# Side-chain swaps in an antibody Fv directed at a putative quinol monooxygenase

A surface where helices meet a β-strand asks a binder to cover apolar side chains, satisfy exposed backbone groups and accommodate nearby charges, all at once. The site examined here, on a putative quinol monooxygenase from an unclassified Formosa, posed this problem to an antibody Fv. All structures and binding outcomes were predicted by computer, and none was measured.

Target sequence: MKNQLSIIAKISAKAEHTEFVKDALLHLVKASRPDKGCINYNLLQDNTDKNSFVVYENWKDEAALDLHLNTAHFKAFMEKTEGMLSEFTVNKMTMIS

Starting Fv: VH: QVQLVQSGAEVKKPGSSVKVSCKASGGGSNLGVISWVRQAPGQGLEWMGWIRPSKGETNYAQKFQGRVIITADESSNTAYMELNSLKSEDTAVYYCAKNILWPIFGTNSPKIGAMDIWGQGTMVTVSS VL: DIVLTQTPLSLPVSLGDQASISCRSSQSLLDSQGSNELHWYLQKPGQSPKLLIYKASYRDSGVPDRFSGSGSGTDFTLKISRVEAEDLGVYFCSQSLDGIVFTFGAGTKLELK

The two are predicted to dock like this:
Amino acid sequence: MKNQLSIIAKISAKAEHTEFVKDALLHLVKASRPDKGCINYNLLQDNTDKNSFVVYENWKDEAALDLHLNTAHFKAFMEKTEGMLSEFTVNKMTMIS
Amino acid sequence: QVQLVQSGAEVKKPGSSVKVSCKASGGGSNLGVISWVRQAPGQGLEWMGWIRPSKGETNYAQKFQGRVIITADESSNTAYMELNSLKSEDTAVYYCAKNILWPIFGTNSPKIGAMDIWGQGTMVTVSS
Amino acid sequence: DIVLTQTPLSLPVSLGDQASISCRSSQSLLDSQGSNELHWYLQKPGQSPKLLIYKASYRDSGVPDRFSGSGSGTDFTLKISRVEAEDLGVYFCSQSLDGIVFTFGAGTKLELK
Repeated sequence: MKNQLSIIAKISAKAEHTEFVKDALLHLVKASRPDKGCINYNLLQDNTDKNSFVVYENWKDEAALDLHLNTAHFKAFMEKTEGMLSEFTVNKMTMIS
Repeated sequence: QVQLVQSGAEVKKPGSSVKVSCKASGGGSNLGVISWVRQAPGQGLEWMGWIRPSKGETNYAQKFQGRVIITADESSNTAYMELNSLKSEDTAVYYCAKNILWPIFGTNSPKIGAMDIWGQGTMVTVSS
Repeated sequence: DIVLTQTPLSLPVSLGDQASISCRSSQSLLDSQGSNELHWYLQKPGQSPKLLIYKASYRDSGVPDRFSGSGSGTDFTLKISRVEAEDLGVYFCSQSLDGIVFTFGAGTKLELK
């Protein structure tokens, strides 16, 4: 609990790329769960806007997140999806409840 | 796996122009961000500029501002570098390279980073 | 522009030696997110440059663990624990601090004594 880091990543696909982006996110989730210091890594899709996704992540600390962002599978995700997204934001958060 | 394949070697006269192509292929690839880097014989690497076709953005090294034009055709996954008013000092191997993109926390604007994948290079010789 | 100064410019070695190459930046390469935007490339004779190390210390895929990068801010080091014949060539550092303008060091030639 101390120093634990939560992440909200908001990803919106351009409509013509939604299925490709969804598949890329599913592969990223599978590859990321074993990353050192990963507590959990969950992909959510908006019930109304099917092009909109959230990845909810919990990491042991900031160092664990930093290692994750520099993995081959994260780099591959960024490369594969360049130009296909209308939104990609990553926010660091503290769990307060 | 993404590969970058460049057009063939060129011999040019001073005062003319050259246009080098760089085609991205393999594995559902797109251009992403493409940088151009040159290397004169026996010399180091010199970054010339980049293009980000998805946002219609380009940026050029100050040294080449006004002489270089970088363009892209997304439908063919091909980037182009045109260098005008050629001089003998422009004799070099010209590389294209694909940049890595990294998220910036709290923003919707990934940062352009290292050059991960490189083309084979295109020799341009400028001689009188 | 950010100037990167590599030392030495030429590094003669025997196979099996340790090797160390320095890159010094005219300004800090530590960005606002705590990332050191300094990268290392190897250009083998007759080949295109290949990325080895990014963000000072992360090895690119397929790069042997005998390569390691370290440093922060203005001073960076690339080390090779046991030089092999395939490691010979020219090593360049490069920076991407602002993600807009990129520069390279002059290169360090790793060559046999």

HC and LC mark the binder's heavy and light chains, and residues with neither label belong to the target. Numbering is sequential along each chain and follows no antibody scheme.

In the starting model, CDR-H3 reached across the helical face to the strand running from Ser86 to Lys92. CDR-H2 engaged Glu82, while the LC met Asp66, Asn70 and Lys75. Each trial was built on the running best and compared with it.

## HC p.Ile104Gly/p.Pro110Val

This pair ranked far higher than the start and became the running best. Within CDR-H3, HC Ile104 had lacked a steady contact and glycine only grazed Val90, while valine touched Met78 more lightly than HC Pro110 had. Elsewhere, HC Pro103 gained Phe88 and HC Trp102 gained Asn70, although HC Ile100 and HC Asp116 lost Lys75. The loop may have settled more favorably, but neither swap could be credited alone.

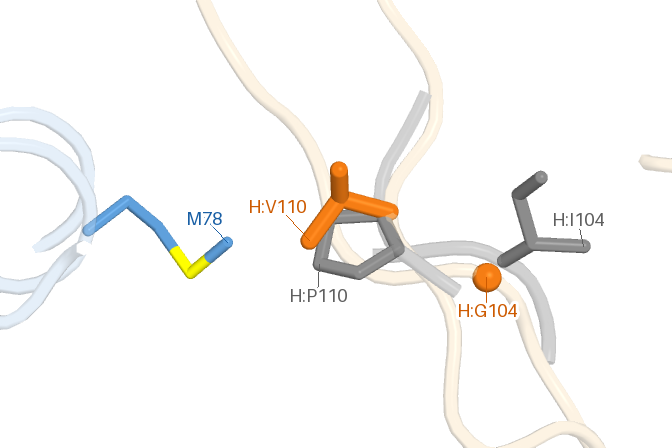
HC p.Ile104Gly/p.Pro110Val beside Met78, with old side chains gray, new ones orange and target residues blue. Dashes in these pictures mark polar contacts in a single prediction; a bond that most other predictions lack is treated as absent in the text.

## HC p.Thr107Asn/LC p.Tyr58Glu

Predicted binding was reduced. LC Tyr58, in CDR-L2, had hydrogen-bonded to Asp66 and rested against Asn70, whereas glutamate held neither, perhaps because Asp66 repelled it. Asparagine also gave up the faint contacts of HC Thr107 with Phe88 and Thr89.

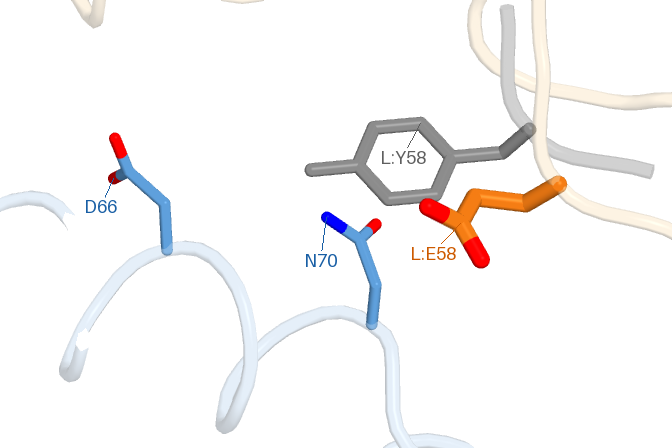
LC p.Tyr58Glu with target Asp66 and Asn70.

## HC p.Leu101Asn

The swap ranked lower. Leucine had lain against Glu82, but asparagine met Met78 instead. Its CDR-H3 neighbors also changed partners, HC Trp102 losing Asn70 and Lys75 and HC Pro103 trading Met78 for Leu69. A polar amide was plausibly a poor companion for methionine.

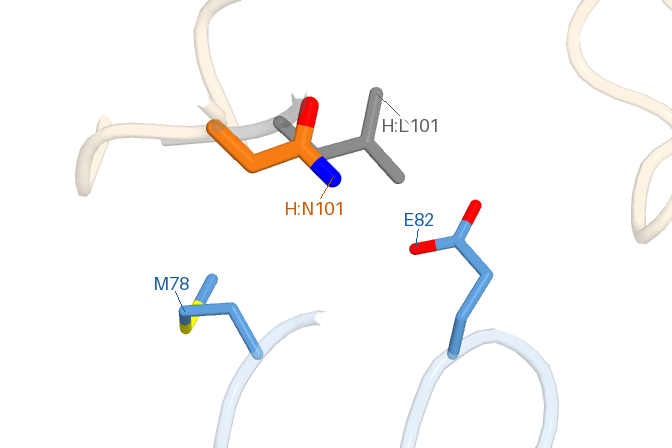
HC p.Leu101Asn with target Met78 and Glu82.

## HC p.Trp102Gln

Predicted binding improved, and the swap was carried forward. The indole had leaned on Asn70 and Lys75, whereas glutamine lay against Leu69, and HC Ile100 regained Lys75. A slimmer, flexible side chain may have fitted this part of the helical face more easily.

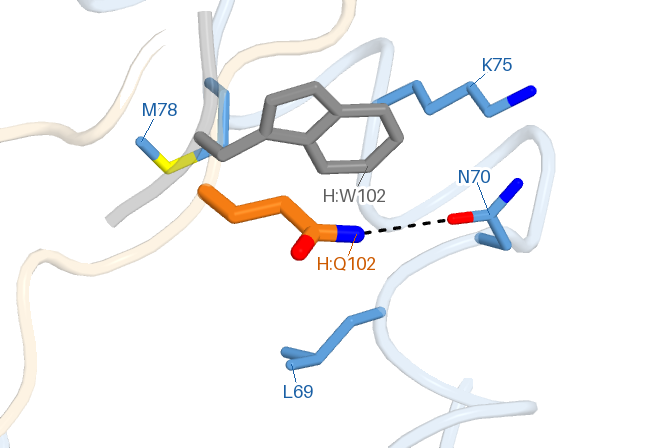
HC p.Trp102Gln with target Leu69, Asn70, Lys75 and Met78.

## HC p.Gly104Lys/LC p.Tyr54Ser

Together these swaps were predicted to be advantageous, and both entered the running best. Neither residue at HC position 104 held a steady contact, and serine at the LC framework position kept only a trace of tyrosine's contact with Asn70. LC Tyr58 now reached Asn70, and HC Asn108 reached Thr89, but HC Ser109 lost a backbone hydrogen bond to Phe88. These mixed changes did not clearly explain the gain.

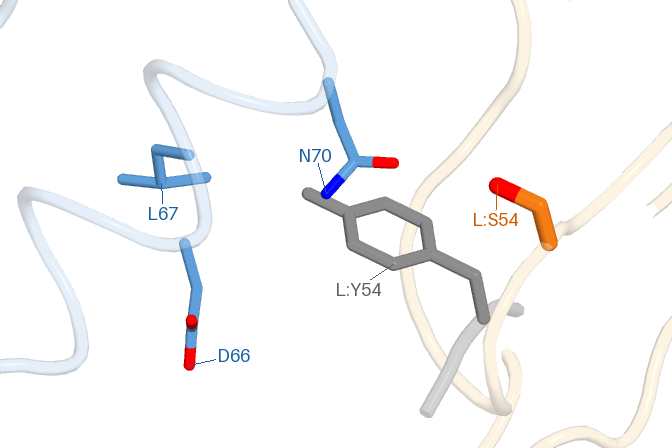
LC p.Tyr54Ser with target Asp66, Leu67 and Asn70.

## HC p.Pro103Thr

Threonine was predicted to be damaging. Proline had nestled among Phe74, Met78, Phe88 and Val90, of which threonine retained only Val90. HC Gln102 also lost its hydrogen bond to the Leu69 backbone. A small, partly polar side chain probably covered this hydrophobic patch less well.

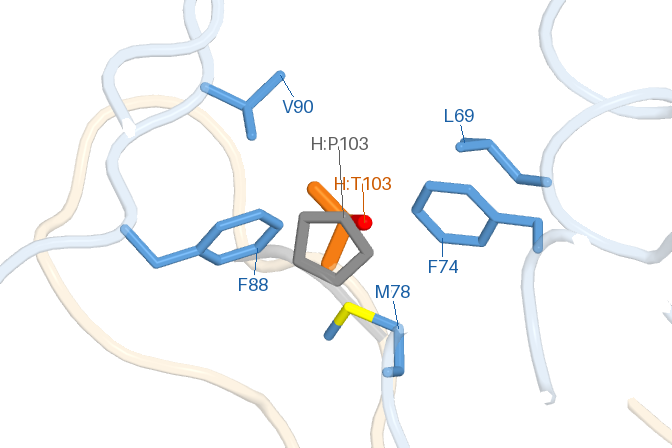
HC p.Pro103Thr with target Leu69, Phe74, Met78, Phe88 and Val90.

## HC p.Pro103Leu/p.Thr107Gln

Predicted binding was unchanged, so the running best stood. Leucine kept Phe74, Phe88 and Val90 and exchanged Met78 for Leu69, while glutamine, like HC Thr107, merely skimmed the strand. Backbone hydrogen bonds to Phe88 appeared as that from HC Gln102 to Leu69 disappeared. The patch seemed to accept another aliphatic residue, although the swaps could have offset each other.

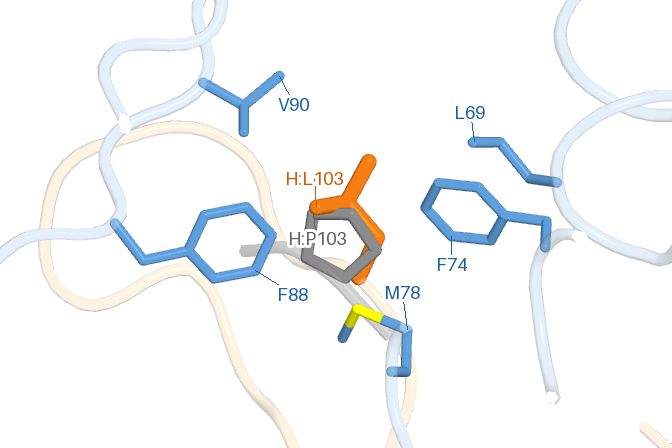
HC p.Pro103Leu with target Leu69, Phe74, Met78, Phe88 and Val90.

## HC p.Ile100Lys/p.Gly106Phe

This design ranked far lower. Lysine abandoned isoleucine's contact with Lys75, whose salt bridge passed from LC Asp60 to HC Asp116. Phenylalanine preserved glycine's backbone hydrogen bond with Val90 and added contacts with Asn91 and Lys92. Repulsion between the lysines, or strain from replacing glycine, could have outweighed those additions.

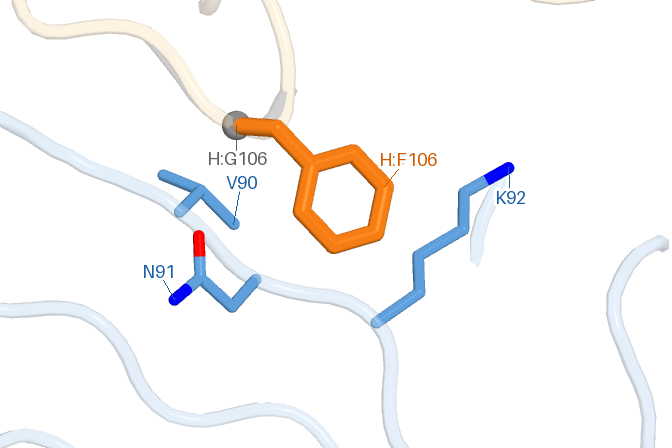
HC p.Gly106Phe with target Val90, Asn91 and Lys92.

## HC p.Phe105Tyr/p.Ser109Leu

The pair reduced predicted binding. Tyrosine met Leu65, Leu69, Val90 and Lys92 just as phenylalanine had, and leucine lost only serine's glancing contact with Phe88. The contacts thus explained little, though placing a hydroxyl in largely apolar surroundings may have carried a cost.

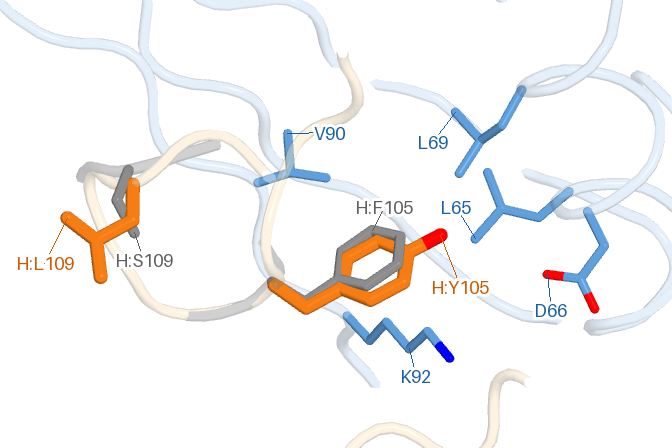
HC p.Phe105Tyr/p.Ser109Leu with target Leu65, Asp66, Leu69, Val90 and Lys92.

## HC p.Ser54Lys/p.Gln102Ile

These swaps ranked below the running best. In CDR-H2, lysine lay along Glu82 and Gly83 without serine's hydrogen bond to Glu82. Isoleucine only brushed Met78, giving up glutamine's contact with Leu69 and its bond to that residue's backbone. Either lost hydrogen bond might have mattered.

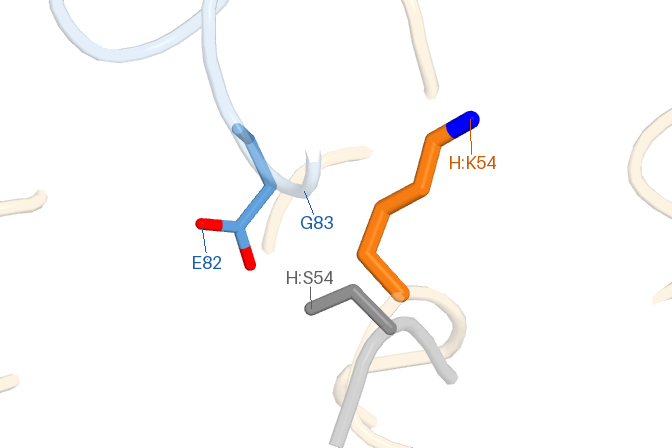
HC p.Ser54Lys with target Glu82 and Gly83.

## HC p.Arg52Tyr

Tyrosine was predicted to be tolerated, ranking about level, and was not retained. The salt bridge from this CDR-H2 arginine to Glu82 gave way to a hydrogen bond and close contact with the same residue. Glu82 apparently did not require a positive partner here.

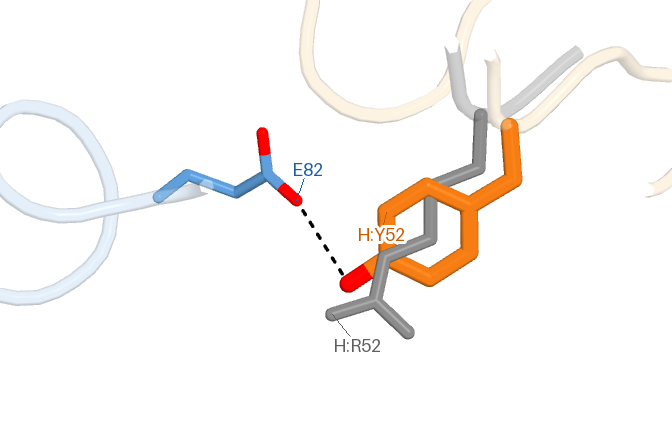
HC p.Arg52Tyr with target Glu82.

## HC p.Gln102Ile/p.Pro103Trp

Predicted binding was sharply reduced. Glutamine had held Leu69, and proline the patch around Phe74 and Phe88, but the variant could not be placed reliably, leaving its contacts unknown. Tryptophan may have been too large, although the isoleucine had already appeared in another lower-ranking pair.

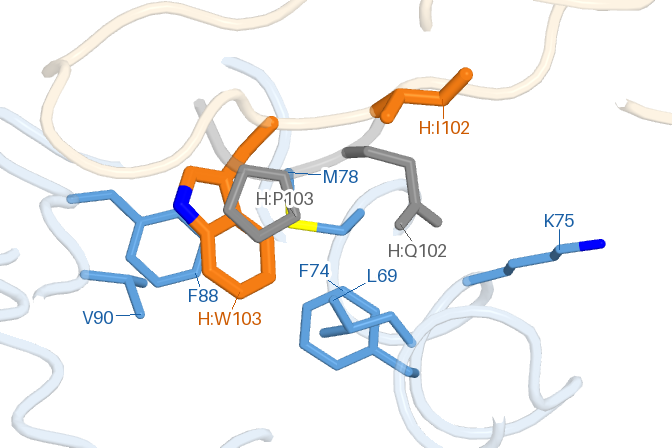
HC p.Gln102Ile/p.Pro103Trp with target Leu69, Phe74, Lys75, Met78, Phe88 and Val90.

## HC p.Asn108Leu/p.Ser109Asp

The combination was predicted to be severely damaging. Leucine remained against Glu87 and Thr89 but lacked asparagine's hydrogen bond to the Phe88 backbone. Aspartate, like serine, scarcely reached Phe88. An unsatisfied backbone group and a new negative charge in the vicinity of Glu87 were both plausible causes.

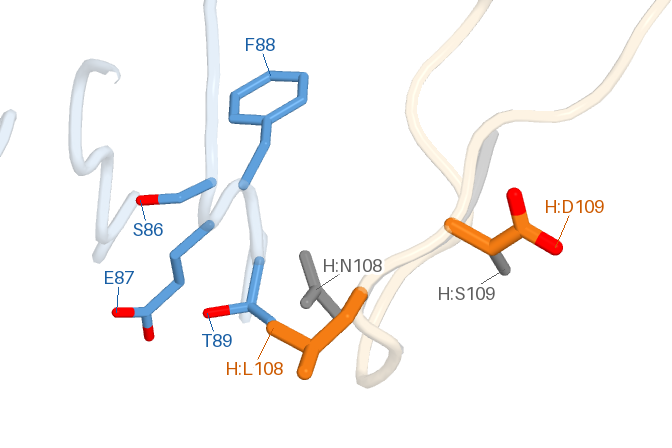
HC p.Asn108Leu/p.Ser109Asp with target Ser86, Glu87, Phe88 and Thr89.

## HC p.Leu101Phe/p.Gly106Val

The variant ranked much lower. Phenylalanine added Met78 to leucine's contact with Glu82, and valine kept the backbone bond with Val90. HC Val110 gained Met78 and Phe88, but HC Pro103 lost Val90. Both trials replacing HC Gly106 had now fared very poorly, suggesting that the loop favored glycine there, though neither isolated that swap.

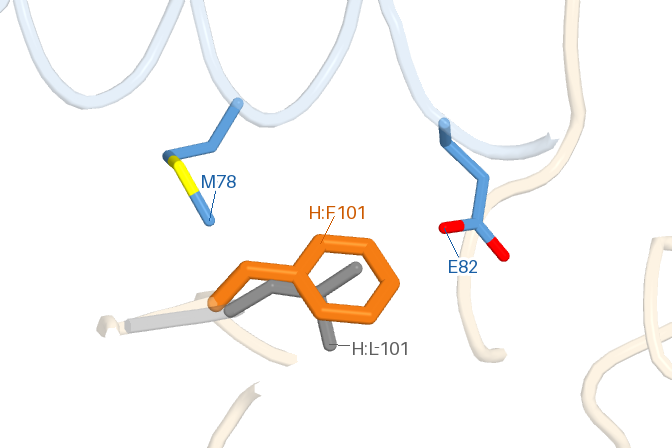
HC p.Leu101Phe with target Met78 and Glu82.

## HC p.Ala114Pro

Proline left predicted binding unchanged and was not carried forward. Neither residue at this CDR-H3 position steadily touched the target. HC Val110 gained contacts with Met78 and Phe88, without evident benefit.

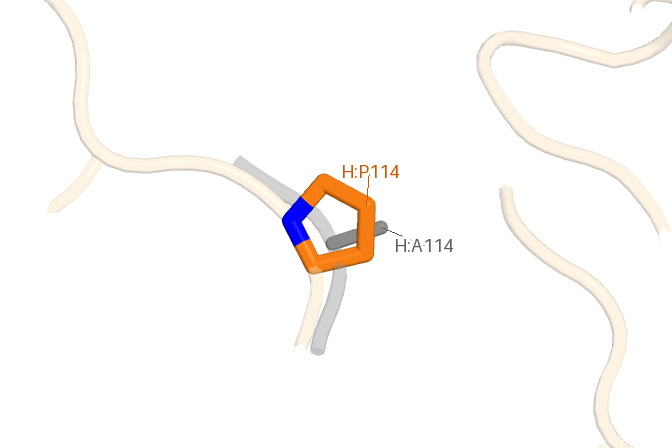
HC p.Ala114Pro, with no target residue near enough to be drawn.

## LC p.Asp60Leu

This swap ranked about level with the running best, which was kept. Leucine in CDR-L2 only grazed Lys75, with which aspartate had formed a salt bridge. HC Asp116 took up that bridge, which probably compensated.

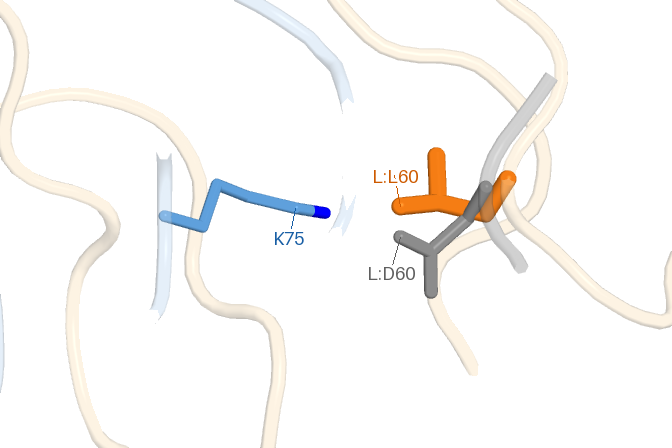
LC p.Asp60Leu with target Lys75.

## HC p.Trp102Gln/p.Ile104Lys/p.Pro110Val/LC p.Tyr54Ser

The overall best design, reached in the fifth trial, carried these four changes. It ranked far higher than the start, and its interface was predicted with confidence.

Final Fv: VH: QVQLVQSGAEVKKPGSSVKVSCKASGGGSNLGVISWVRQAPGQGLEWMGWIRPSKGETNYAQKFQGRVIITADESSNTAYMELNSLKSEDTAVYYCAKNILQPKFGTNSVKIGAMDIWGQGTMVTVSS VL: DIVLTQTPLSLPVSLGDQASISCRSSQSLLDSQGSNELHWYLQKPGQSPKLLISKASYRDSGVPDRFSGSGSGTDFTLKISRVEAEDLGVYFCSQSLDGIVFTFGAGTKLELK

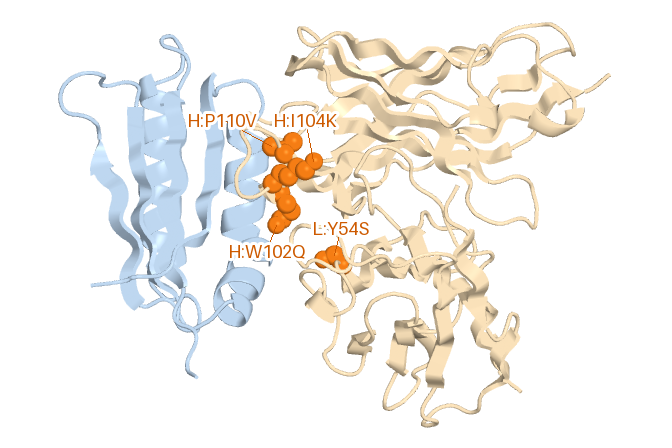
The whole final complex, with the target pale blue, the binder pale orange and side chains differing from the start as orange spheres.

The predictions favored a CDR-H3 that combined apolar coverage with hydrogen bonds to the target's backbone. HC Pro103 covered Phe74, Met78, Phe88 and Val90, with leucine a possible alternative, while HC Phe105 covered Leu65, Leu69, Val90 and Lys92. HC Gln102, HC Gly106 and HC Asn108 bonded to the backbone of Leu69, Val90 and Phe88, respectively. Aliphatic HC Ile100 and HC Leu101 lay against Lys75 and Glu82.

Around this core, the favored arrangement gave Glu82 hydrogen-bond donors at HC positions 52 and 54, and paired Glu79 with HC Lys98. It also set the ring of LC Tyr58 against Asp66, Leu67 and Asn70, and offered Lys75 a carboxylate from either chain.

Single swaps argued against asparagine at HC position 101, tryptophan at 102 and threonine at 103. Less certainly, because the swaps came in pairs, the predictions disfavored lysine at HC position 54 or 100, isoleucine at 102, tryptophan at 103, tyrosine at 105, added bulk at 106, loss of the amide at 108, leucine or aspartate at 109, and an acid at LC position 58.